Engineer: How does a small protein grip a surface of arginine, lysine, serine and glutamine, side chains that water already solvates well? That is the problem posed by this site on an HTH arsR-type domain-containing protein from Rhizobium.

The target sequence is: MIDNRNTARQSALLTAICNESRLKILSVLLDDEVTAGNLATVVGLSQSATSQRLAKVRHLKLVTVRREAQTLWYSTDNIAVIKILTLLEELGREGVCCR

The starting minibinder, 85 residues long, is: QSRLRRRRRIKRKIKKVLRKMKKELKKLGASDDLIEMVDLAINNDDTDDENYSDIAEFVAEYAREKGSRKLKRLKNQHMKLVAQL

Computed backbone of the complex, before any changes:
């Protein structure tokens, strides 16, 4: 049931998303495809800080990118991200939020 | 103050190691994503400890895959400097 590789992958996933700015980024991407510039505005980070966060979540394969001309559009179809963030939203509505 | 001067000095050393790391990654044919992570840390002063640790983790994984002793040594130098921040 539990093996060290699965636990390590679970820990890596949770570590990748357990940051307020990254959670905001991923939550925005659940609803719609967005450019990096719009993400920076929505999450209240500089373009530089947003780019660093996007490079990390891209490398971890939590988001995908589509090029349209000179514009990059970010989205997520990662099932684990979708399920975890949906659960977190449900817990928030019930007044039970993780810290 | 003296803490800020110390941090700037250490960050300069980290950037030197990261530049060597970037050069070696390019030589070995590493992915654009991994090179970009290193490049962003070279070019941005607001890189945090998590980002430095992630670079070390991903570079270590790549060094093992390629059997690169040089990349492993550079990753170890990077980790030592980050621990001083």
């Amino acid at each position: 049931m539990i093996d060290n590789r699965n636990t390590a992958r679970q820990s890596a996933l949770l570590t990748a998303i357990c940051n307020e700015s990254r959670l905001k980024i991923l939550s925005v991407l659940l609803d719609d495809e967005v450019t990096a510039g719009n993400l920076a505005t929505v999450v209240g980070l500089s373009q530089s800080a947003t780019s660093q966060r996007l490079a990390k979540v891209r490398h971890l394969k939590l988001v995908t990118v589509r090029r349209e001309a000179q514009t990059l559009w970010y989205s997520t179809d990662n099932i684990a991200v979708i399920k975890i963030l949906t659960l977190l939203e449900e817990l928030g509505r019930e007044g039970v939020c993780c810290r | 103050q003296s803490r800020l001067r110390r941090r700037r000095r250490i960050k300069r050393k980290i950037k030197k190691v990261l530049r060597k790391m970037k050069k070696e990654l390019k030589k070995l044919g590493a992915s654009d994503d991994l090179i970009e992570m290193v490049d962003l840390a070279i070019n941005n002063d607001d890189t945090d400890d998590e980002n430095y640790s992630d670079i070390a983790e991903f570079v270590a994984e790549y060094a093992r895959e390629k059997g690169s002793r040089k990349l492993k040594r550079l990753k170890n130098q990077h980790m030592k400097l980050v621990a001083q921040l």

Analyst: All structures and binding effects here are model predictions, and none has been measured.

Engineer: The starting binder has no reliable placement on the target, so Asn51, in its third helix, has no assignable contacts. Following Asn51Ala, how does binding compare?

Analyst: It is predicted to be far better, and this mutant becomes the baseline. Ala51 rests against target Gln52. A methyl group probably fits there more easily than an amide.

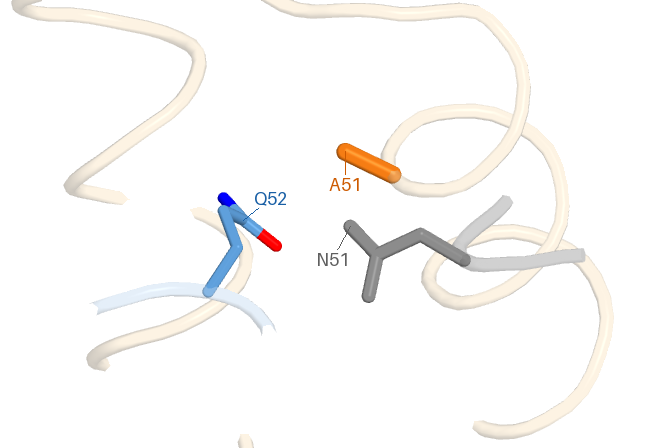
Asn51Ala beside target Gln52, with the old side chain gray, the new one orange and target residues blue. These views use one predicted model apiece and draw its polar contacts as dashes; the description keeps to bonds found in a majority of the models.

Engineer: In the binder's second helix, Asp33 pairs with target Arg58 and touches His59, while Leu40 lies against target Ser51 and Gln52. In its third, Asp54 pairs with target Lys56. Is the Asp33Thr, Leu40Ser, Asp54Tyr mutant predicted to bind more strongly?

Analyst: No, it appears far weaker, with no dependable pose. Removing two acids and a hydrophobic contact may explain that, though their shares cannot be separated.

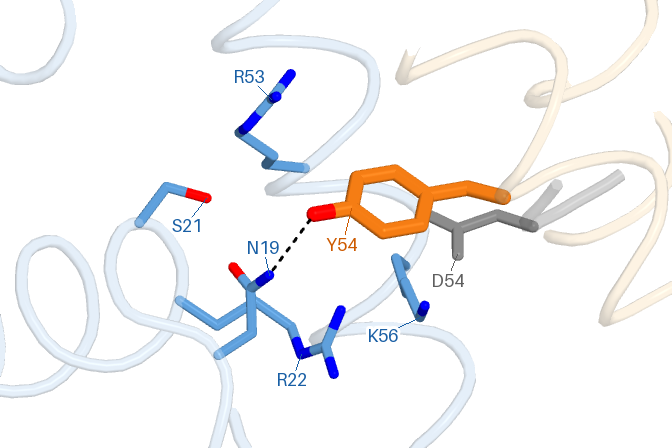
Asp54Tyr with target Asn19, Ser21, Arg22, Arg53 and Lys56.

Engineer: Binder loop residue Ser31 grazes target His59. Met37 contacts target Gln52, Ala55 and Lys56, and third-helix Glu50 bonds to target Asn19, Arg22 and Arg53. Does the Ser31Pro, Met37Phe, Glu50Leu mutant lose affinity?

Analyst: Yes, predicted affinity falls sharply. No convincing pose remains. Leucine cannot replace the glutamate's salt bridges, but the rigid proline or bulky phenylalanine could also contribute.

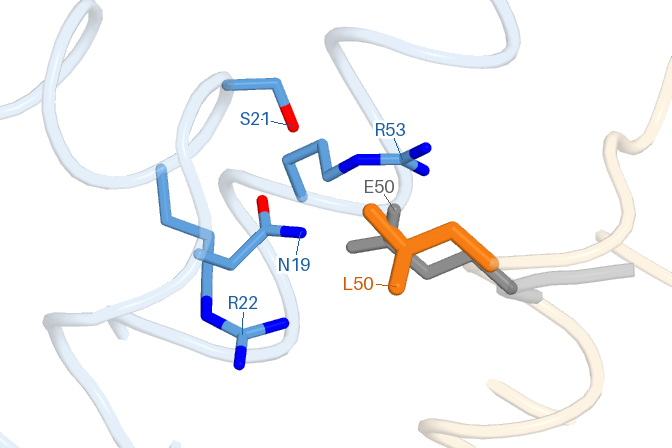
Glu50Leu with target Asn19, Ser21, Arg22 and Arg53.

Engineer: Along the second helix, Asp33 and Glu36 both pair with target Arg58, Glu36 touches target Ala55, and Ala41 just reaches target Gln52. Do Asp33Glu, Glu36Ile and Ala41Asn bring about stronger binding?

Analyst: No, modelled binding weakens greatly, and the binder's placement becomes uncertain. One acid is removed, another lengthened and a small residue enlarged, and any of these might spoil the fit.

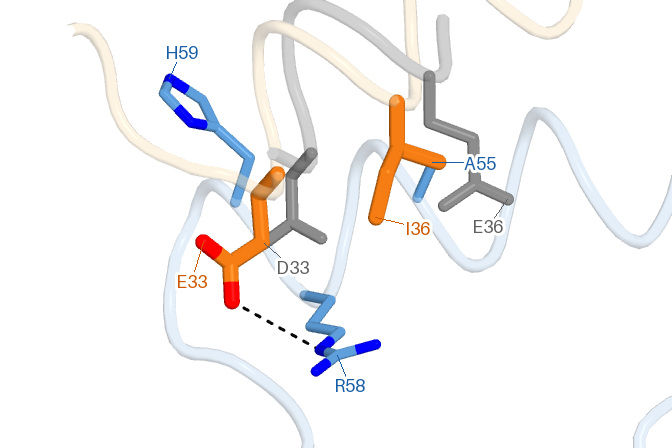
Asp33Glu and Glu36Ile with target Ala55, Arg58 and His59.

Engineer: Lys27 in the binder's first helix and Ser53 and Tyr62 in its third make no persistent target contact. Following Lys27Arg, Ser53Gln and Tyr62Leu, how does binding compare with the baseline?

Analyst: It is predicted to be better, so all three are carried forward. The new residues make no persistent contact either. Elsewhere, binder Asp46 gains a hydrogen bond to target Ser46, and binder Glu36 leaves target Ala55. The benefit seems indirect, and the contacts do not identify its source.

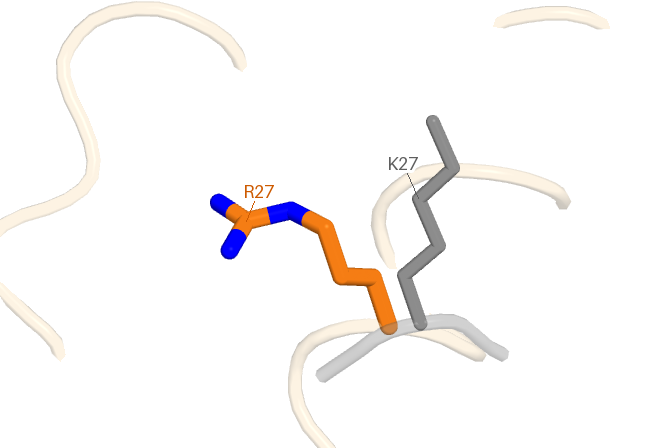
Lys27Arg, with no target residue close enough to draw.

Engineer: Asp33 engages target Arg58 and His59, including the histidine's backbone. Leu34 has no lasting contact, and Glu36 pairs with the same arginine. Is the Asp33Ser, Leu34Phe, Glu36Gln mutant predicted to bind more strongly?

Analyst: No, it appears to bind far more weakly. All three new residues touch the target, but both salt bridges to its Arg58 disappear, as does the bond from binder Asp46 to target Ser46. Neutral contact seems a poor substitute for charge pairing here.

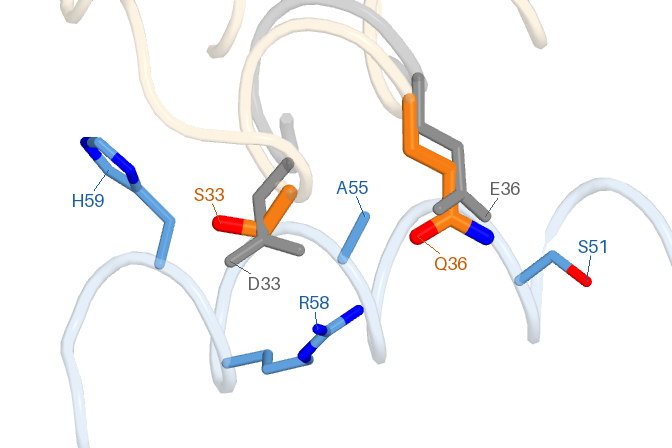
Asp33Ser and Glu36Gln with target Ser51, Ala55, Arg58 and His59.

Engineer: Leu40 sits against target Ser51 and Gln52. Does Leu40Phe alone cost affinity?

Analyst: Yes, the computed loss is large, and the binder finds no clear position. Both side chains are hydrophobic, so shape is the likely issue: a broad, rigid ring may not fit where leucine does.

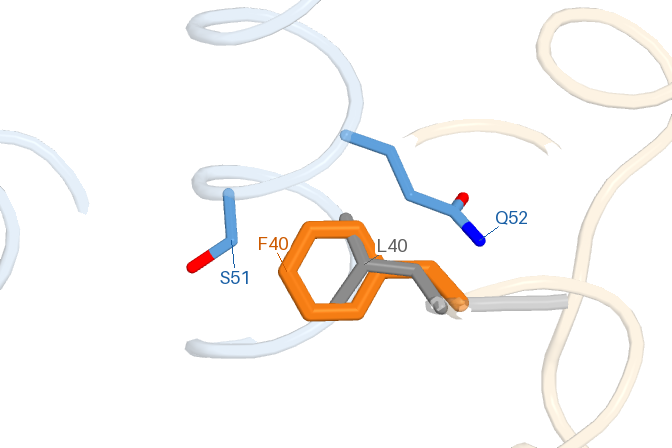
Leu40Phe with target Ser51 and Gln52.

Engineer: Ala51 rests on target Gln52. Does the reversal, Ala51Asn, bring about stronger binding than the baseline's?

Analyst: No, predicted binding weakens greatly. Asn51 hydrogen-bonds to target Gln52 and Arg53, and binder Thr47 also bonds to that glutamine, but binder Met37 loses its backbone bond to it. The larger side chain may redirect the glutamine, and the added bonds may not repay the cost of shedding water.

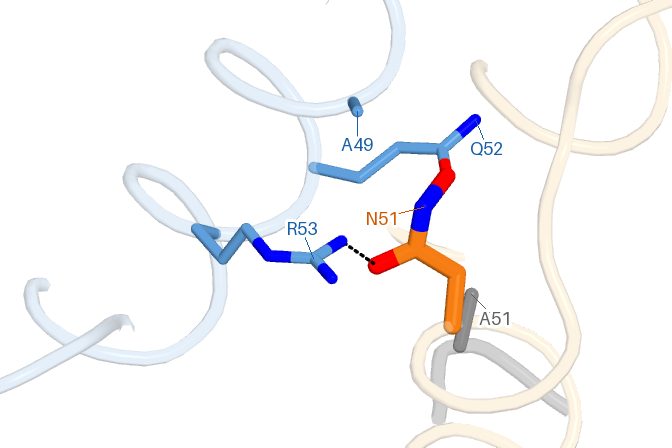
Ala51Asn with target Ala49, Gln52 and Arg53.

Engineer: Glu50 hydrogen-bonds to target Asn19 and forms salt bridges with target Arg22 and Arg53. Following Glu50Asp, how does the binder compare?

Analyst: It is expected to bind far worse. Asp50 keeps only the salt bridge to target Arg53. With the same charge but one less methylene, it probably cannot reach the other partners.

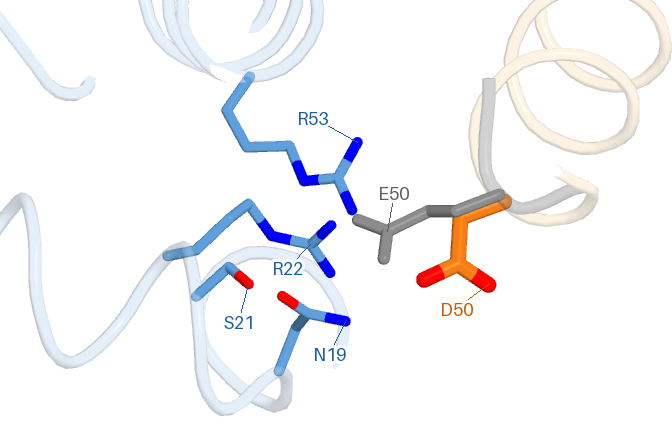
Glu50Asp with target Asn19, Ser21, Arg22 and Arg53.

Engineer: Phe58, in the third helix, lies across target Lys56, His59 and Leu60. Is Phe58Ser predicted to bind more strongly?

Analyst: Yes, it appears far stronger and becomes the baseline. Ser58 hydrogen-bonds to target Lys56. Binder Leu34 and Glu36 gain contacts with target His59 and Ala55 respectively, and binder Asp54 switches its salt bridge from target Lys56 to Arg22, while binder Asn44 and Asp46 each give up a contact. Removing the ring may let the helices settle more favorably.

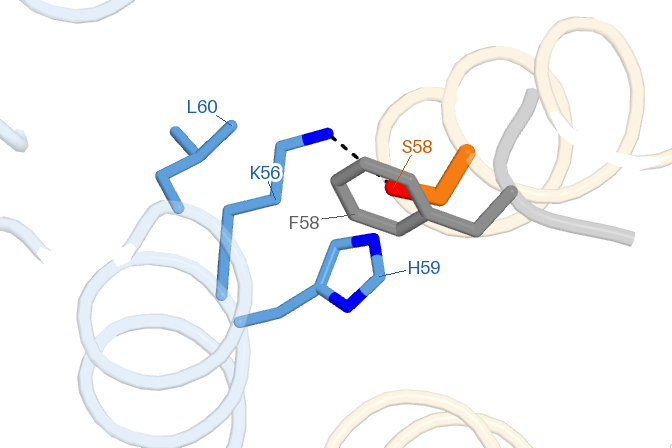
Phe58Ser with target Lys56, His59 and Leu60.

Engineer: Asp33 pairs with target Arg58, Leu40 covers target Ser51 and Gln52, and third-helix Glu57 pairs with target Lys56. Does the Asp33Tyr, Leu40Ala, Glu57Gln mutant lose affinity?

Analyst: Yes, much of the predicted affinity is lost, along with any trustworthy pose. Removing two charges while trimming the leucine probably leaves too little grip, although no single mutation can be blamed.

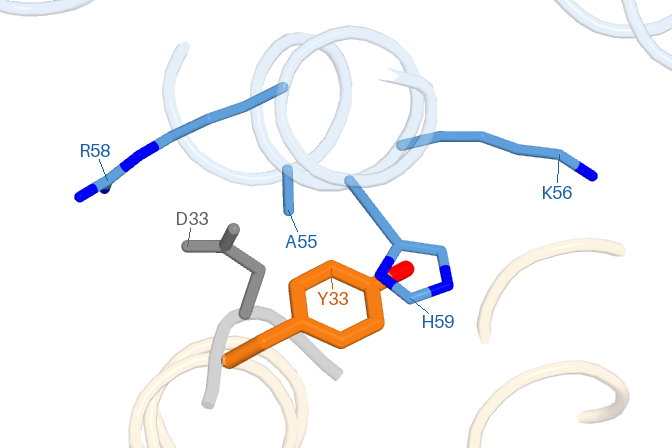
Asp33Tyr with target Ala55, Lys56, Arg58 and His59.

Engineer: Asn44, in a binder loop, only brushes target Ser48. Does Asn44Ser bring about stronger binding?

Analyst: No, modelled binding roughly matches the baseline, which keeps its asparagine. Serine brushes the same residue, suggesting that this contact contributes little with either side chain.

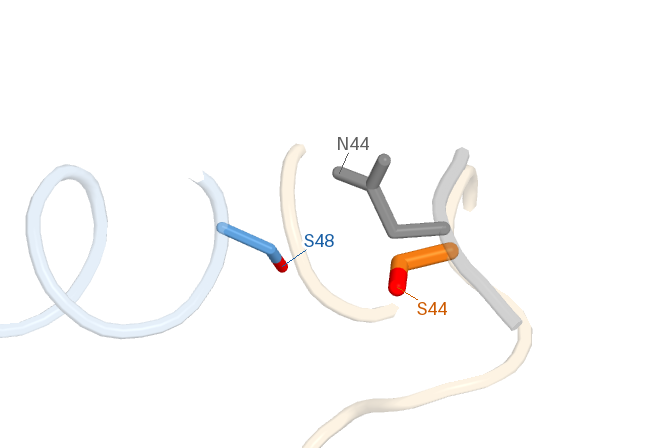
Asn44Ser with target Ser48.

Engineer: Glu50 now bonds to target Asn19, Ser21 and Arg53, Ala51 meets target Gln52, and Glu57 pairs with target Lys56. Following Glu50Leu, Ala51Met and Glu57Leu, how does binding compare?

Analyst: It is predicted to be far worse, and the binder sits differently. Leu50 touches target Val65 and Leu72, Met51 touches target Ala55 and Arg58, and Leu57 touches target Ser48. These greasy side chains presumably cannot maintain the polar pairings that orient the baseline.

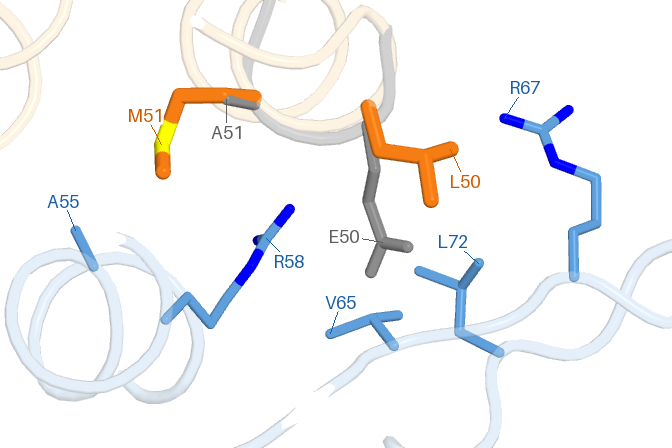
Glu50Leu and Ala51Met with target Ala55, Arg58, Val65, Arg67 and Leu72, the old binder laid onto the new pose.

Engineer: Ala41 skims target Gln52 and Ala51 presses against it, while Asp54 pairs with target Arg22 and touches Lys56. Is the Ala41Thr, Ala51Thr, Asp54Glu mutant predicted to bind more strongly?

Analyst: No, it appears far weaker. Thr41 bonds to target Gln52, Thr51 to target Arg53, and Glu54 to target Arg22 and Lys56, while binder Asp46 loses a hydrogen bond to target Ser48. These contacts do not readily explain the drop, though three larger side chains might crowd the interface.

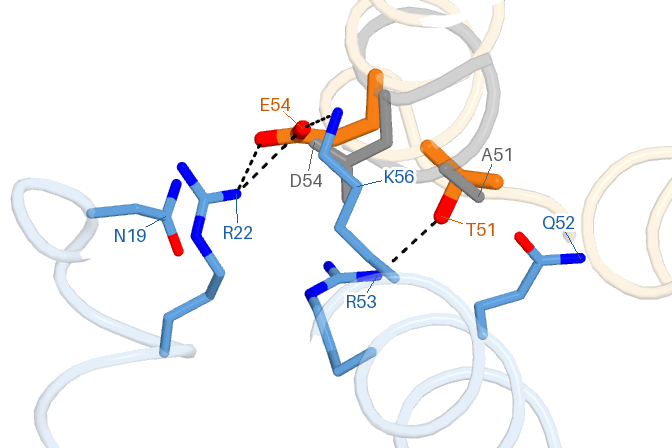
Asp54Glu and Ala51Thr with target Asn19, Arg22, Gln52, Arg53 and Lys56.

Engineer: Leu40 contacts target Ser51 and Gln52, loop residue Asp48 pairs with target Arg53, and Asp54 with target Arg22. Does the Leu40Tyr, Asp48Asn, Asp54Glu mutant lose affinity?

Analyst: Yes, computed affinity drops steeply, and no pose is well defined. The earlier phenylalanine result makes the ring at position 40 a suspect, but neutralizing one acid or lengthening the other may matter too.

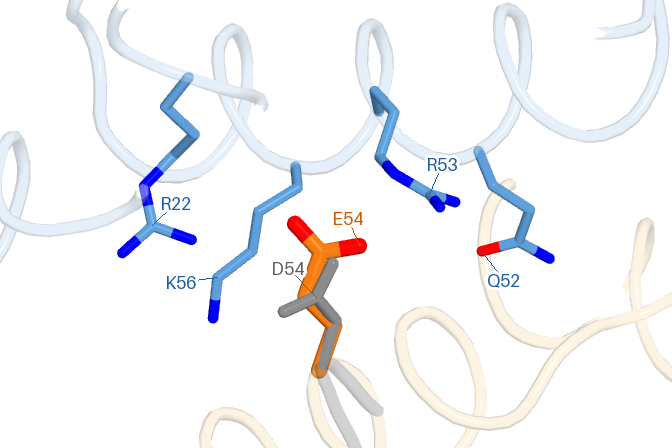
Asp54Glu with target Arg22, Gln52, Arg53 and Lys56, the mutant laid onto the baseline's pose.

Engineer: Glu50 hydrogen-bonds to target Asn19 and Ser21 and pairs with target Arg53. Does Glu50Arg bring about stronger binding?

Analyst: No, predicted binding weakens greatly, leaving no reliable placement. Reversing the charge probably turns attraction to target Arg53 into repulsion.

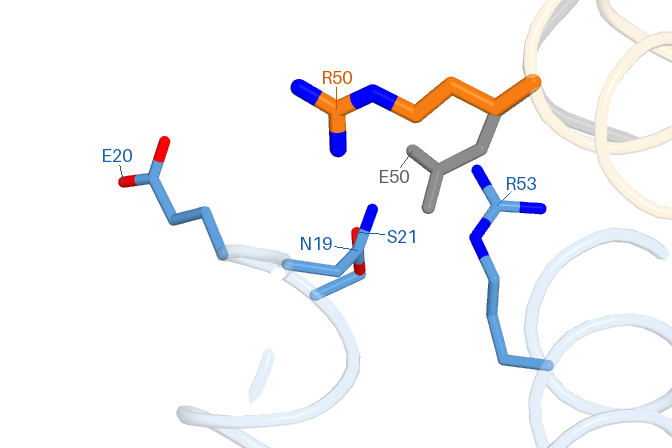
Glu50Arg with target Asn19, Glu20, Ser21 and Arg53, the mutant laid onto the baseline's pose.

Engineer: Take the same glutamate, with the same partners. Following Glu50Tyr, how does the binder compare?

Analyst: It is expected to bind far worse. Tyr50 leans on target Asn19 and Arg53 without the hydrogen bonds or salt bridge, so filling the space is apparently not enough.

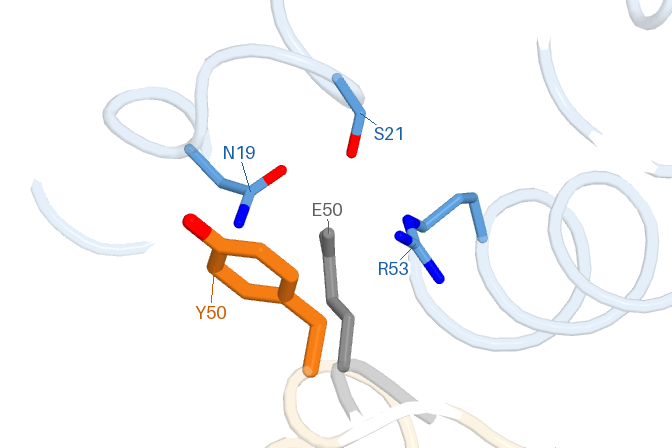
Glu50Tyr with target Asn19, Ser21 and Arg53.

Engineer: Is Glu50Thr, which puts a short polar side chain among those partners, predicted to bind more strongly?

Analyst: No, it appears weaker, though by less than the other substitutions here. Thr50 merely touches target Arg53, and losing the carboxylate's bonds is the likely cost. The contacts do not explain why its penalty is milder than aspartate's on the earlier baseline.

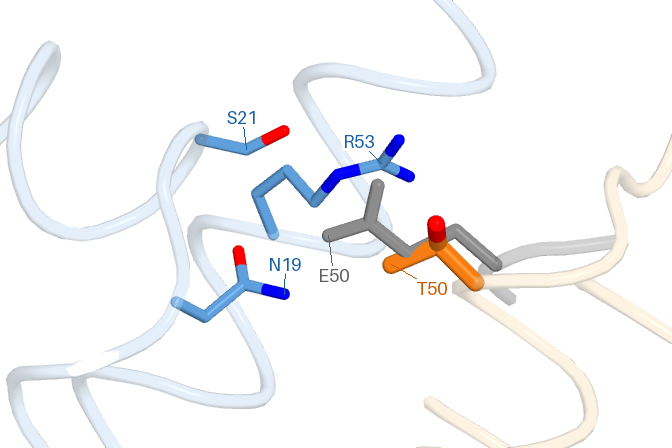
Glu50Thr with target Asn19, Ser21 and Arg53.

Engineer: Ser58 hydrogen-bonds to target Lys56. Does the Ser58Asp mutant lose affinity?

Analyst: No, predicted affinity is about the same, and the baseline keeps serine. Asp58 forms a salt bridge with target Lys56 and touches target His59. The extra charge may add little because binder Glu57 already pairs with that lysine.

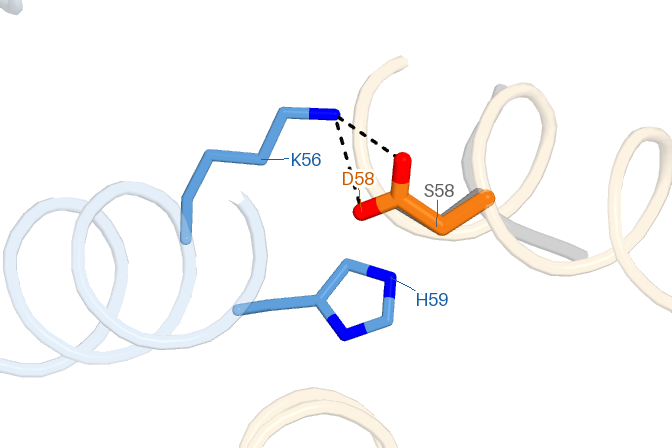
Ser58Asp with target Lys56 and His59.

Engineer: Which design comes out best overall?

Analyst: The one carrying Lys27Arg, Asn51Ala, Ser53Gln, Phe58Ser and Tyr62Leu. It is predicted to bind far better than the start, with a confidently modelled interface.

Its sequence is: QSRLRRRRRIKRKIKKVLRKMKKELKRLGASDDLIEMVDLAINNDDTDDEAYQDIAESVAELAREKGSRKLKRLKNQHMKLVAQL

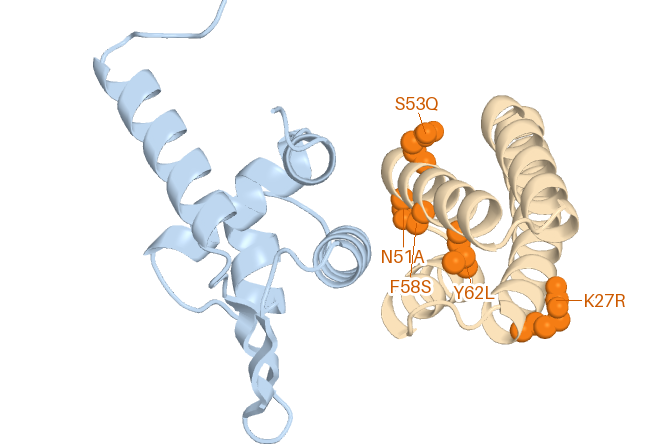
The final complex, with the target pale blue, the binder pale orange and side chains that differ from the start as orange spheres.

Engineer: What does this target want from a binder?

Analyst: The predictions favor acids placed to meet its basic residues. The clearest case is binder Glu50, whose charge and reach suit target Asn19, Ser21 and Arg53. Binder Asp33 and Glu36 meet target Arg58, Asp48 meets target Arg53, Asp54 meets target Arg22, and Glu57 meets target Lys56, though these acids are only ever changed alongside other residues.

Between the charges, the predictions favor closely fitting nonpolar side chains: leucine at binder position 40 and alanine at 51 against target Gln52, with Met37 lying over target Ala55 and Lys56. At binder position 58 they favor a small polar residue, either serine or aspartate.

They argue against aromatic rings at 40 or 58, enlarging Ala51, and shortening, neutralizing or reversing the acid at 50. Extra hydrogen bonds or salt bridges are no guarantee of better predicted binding, which seems to depend just as much on how well each side chain fits.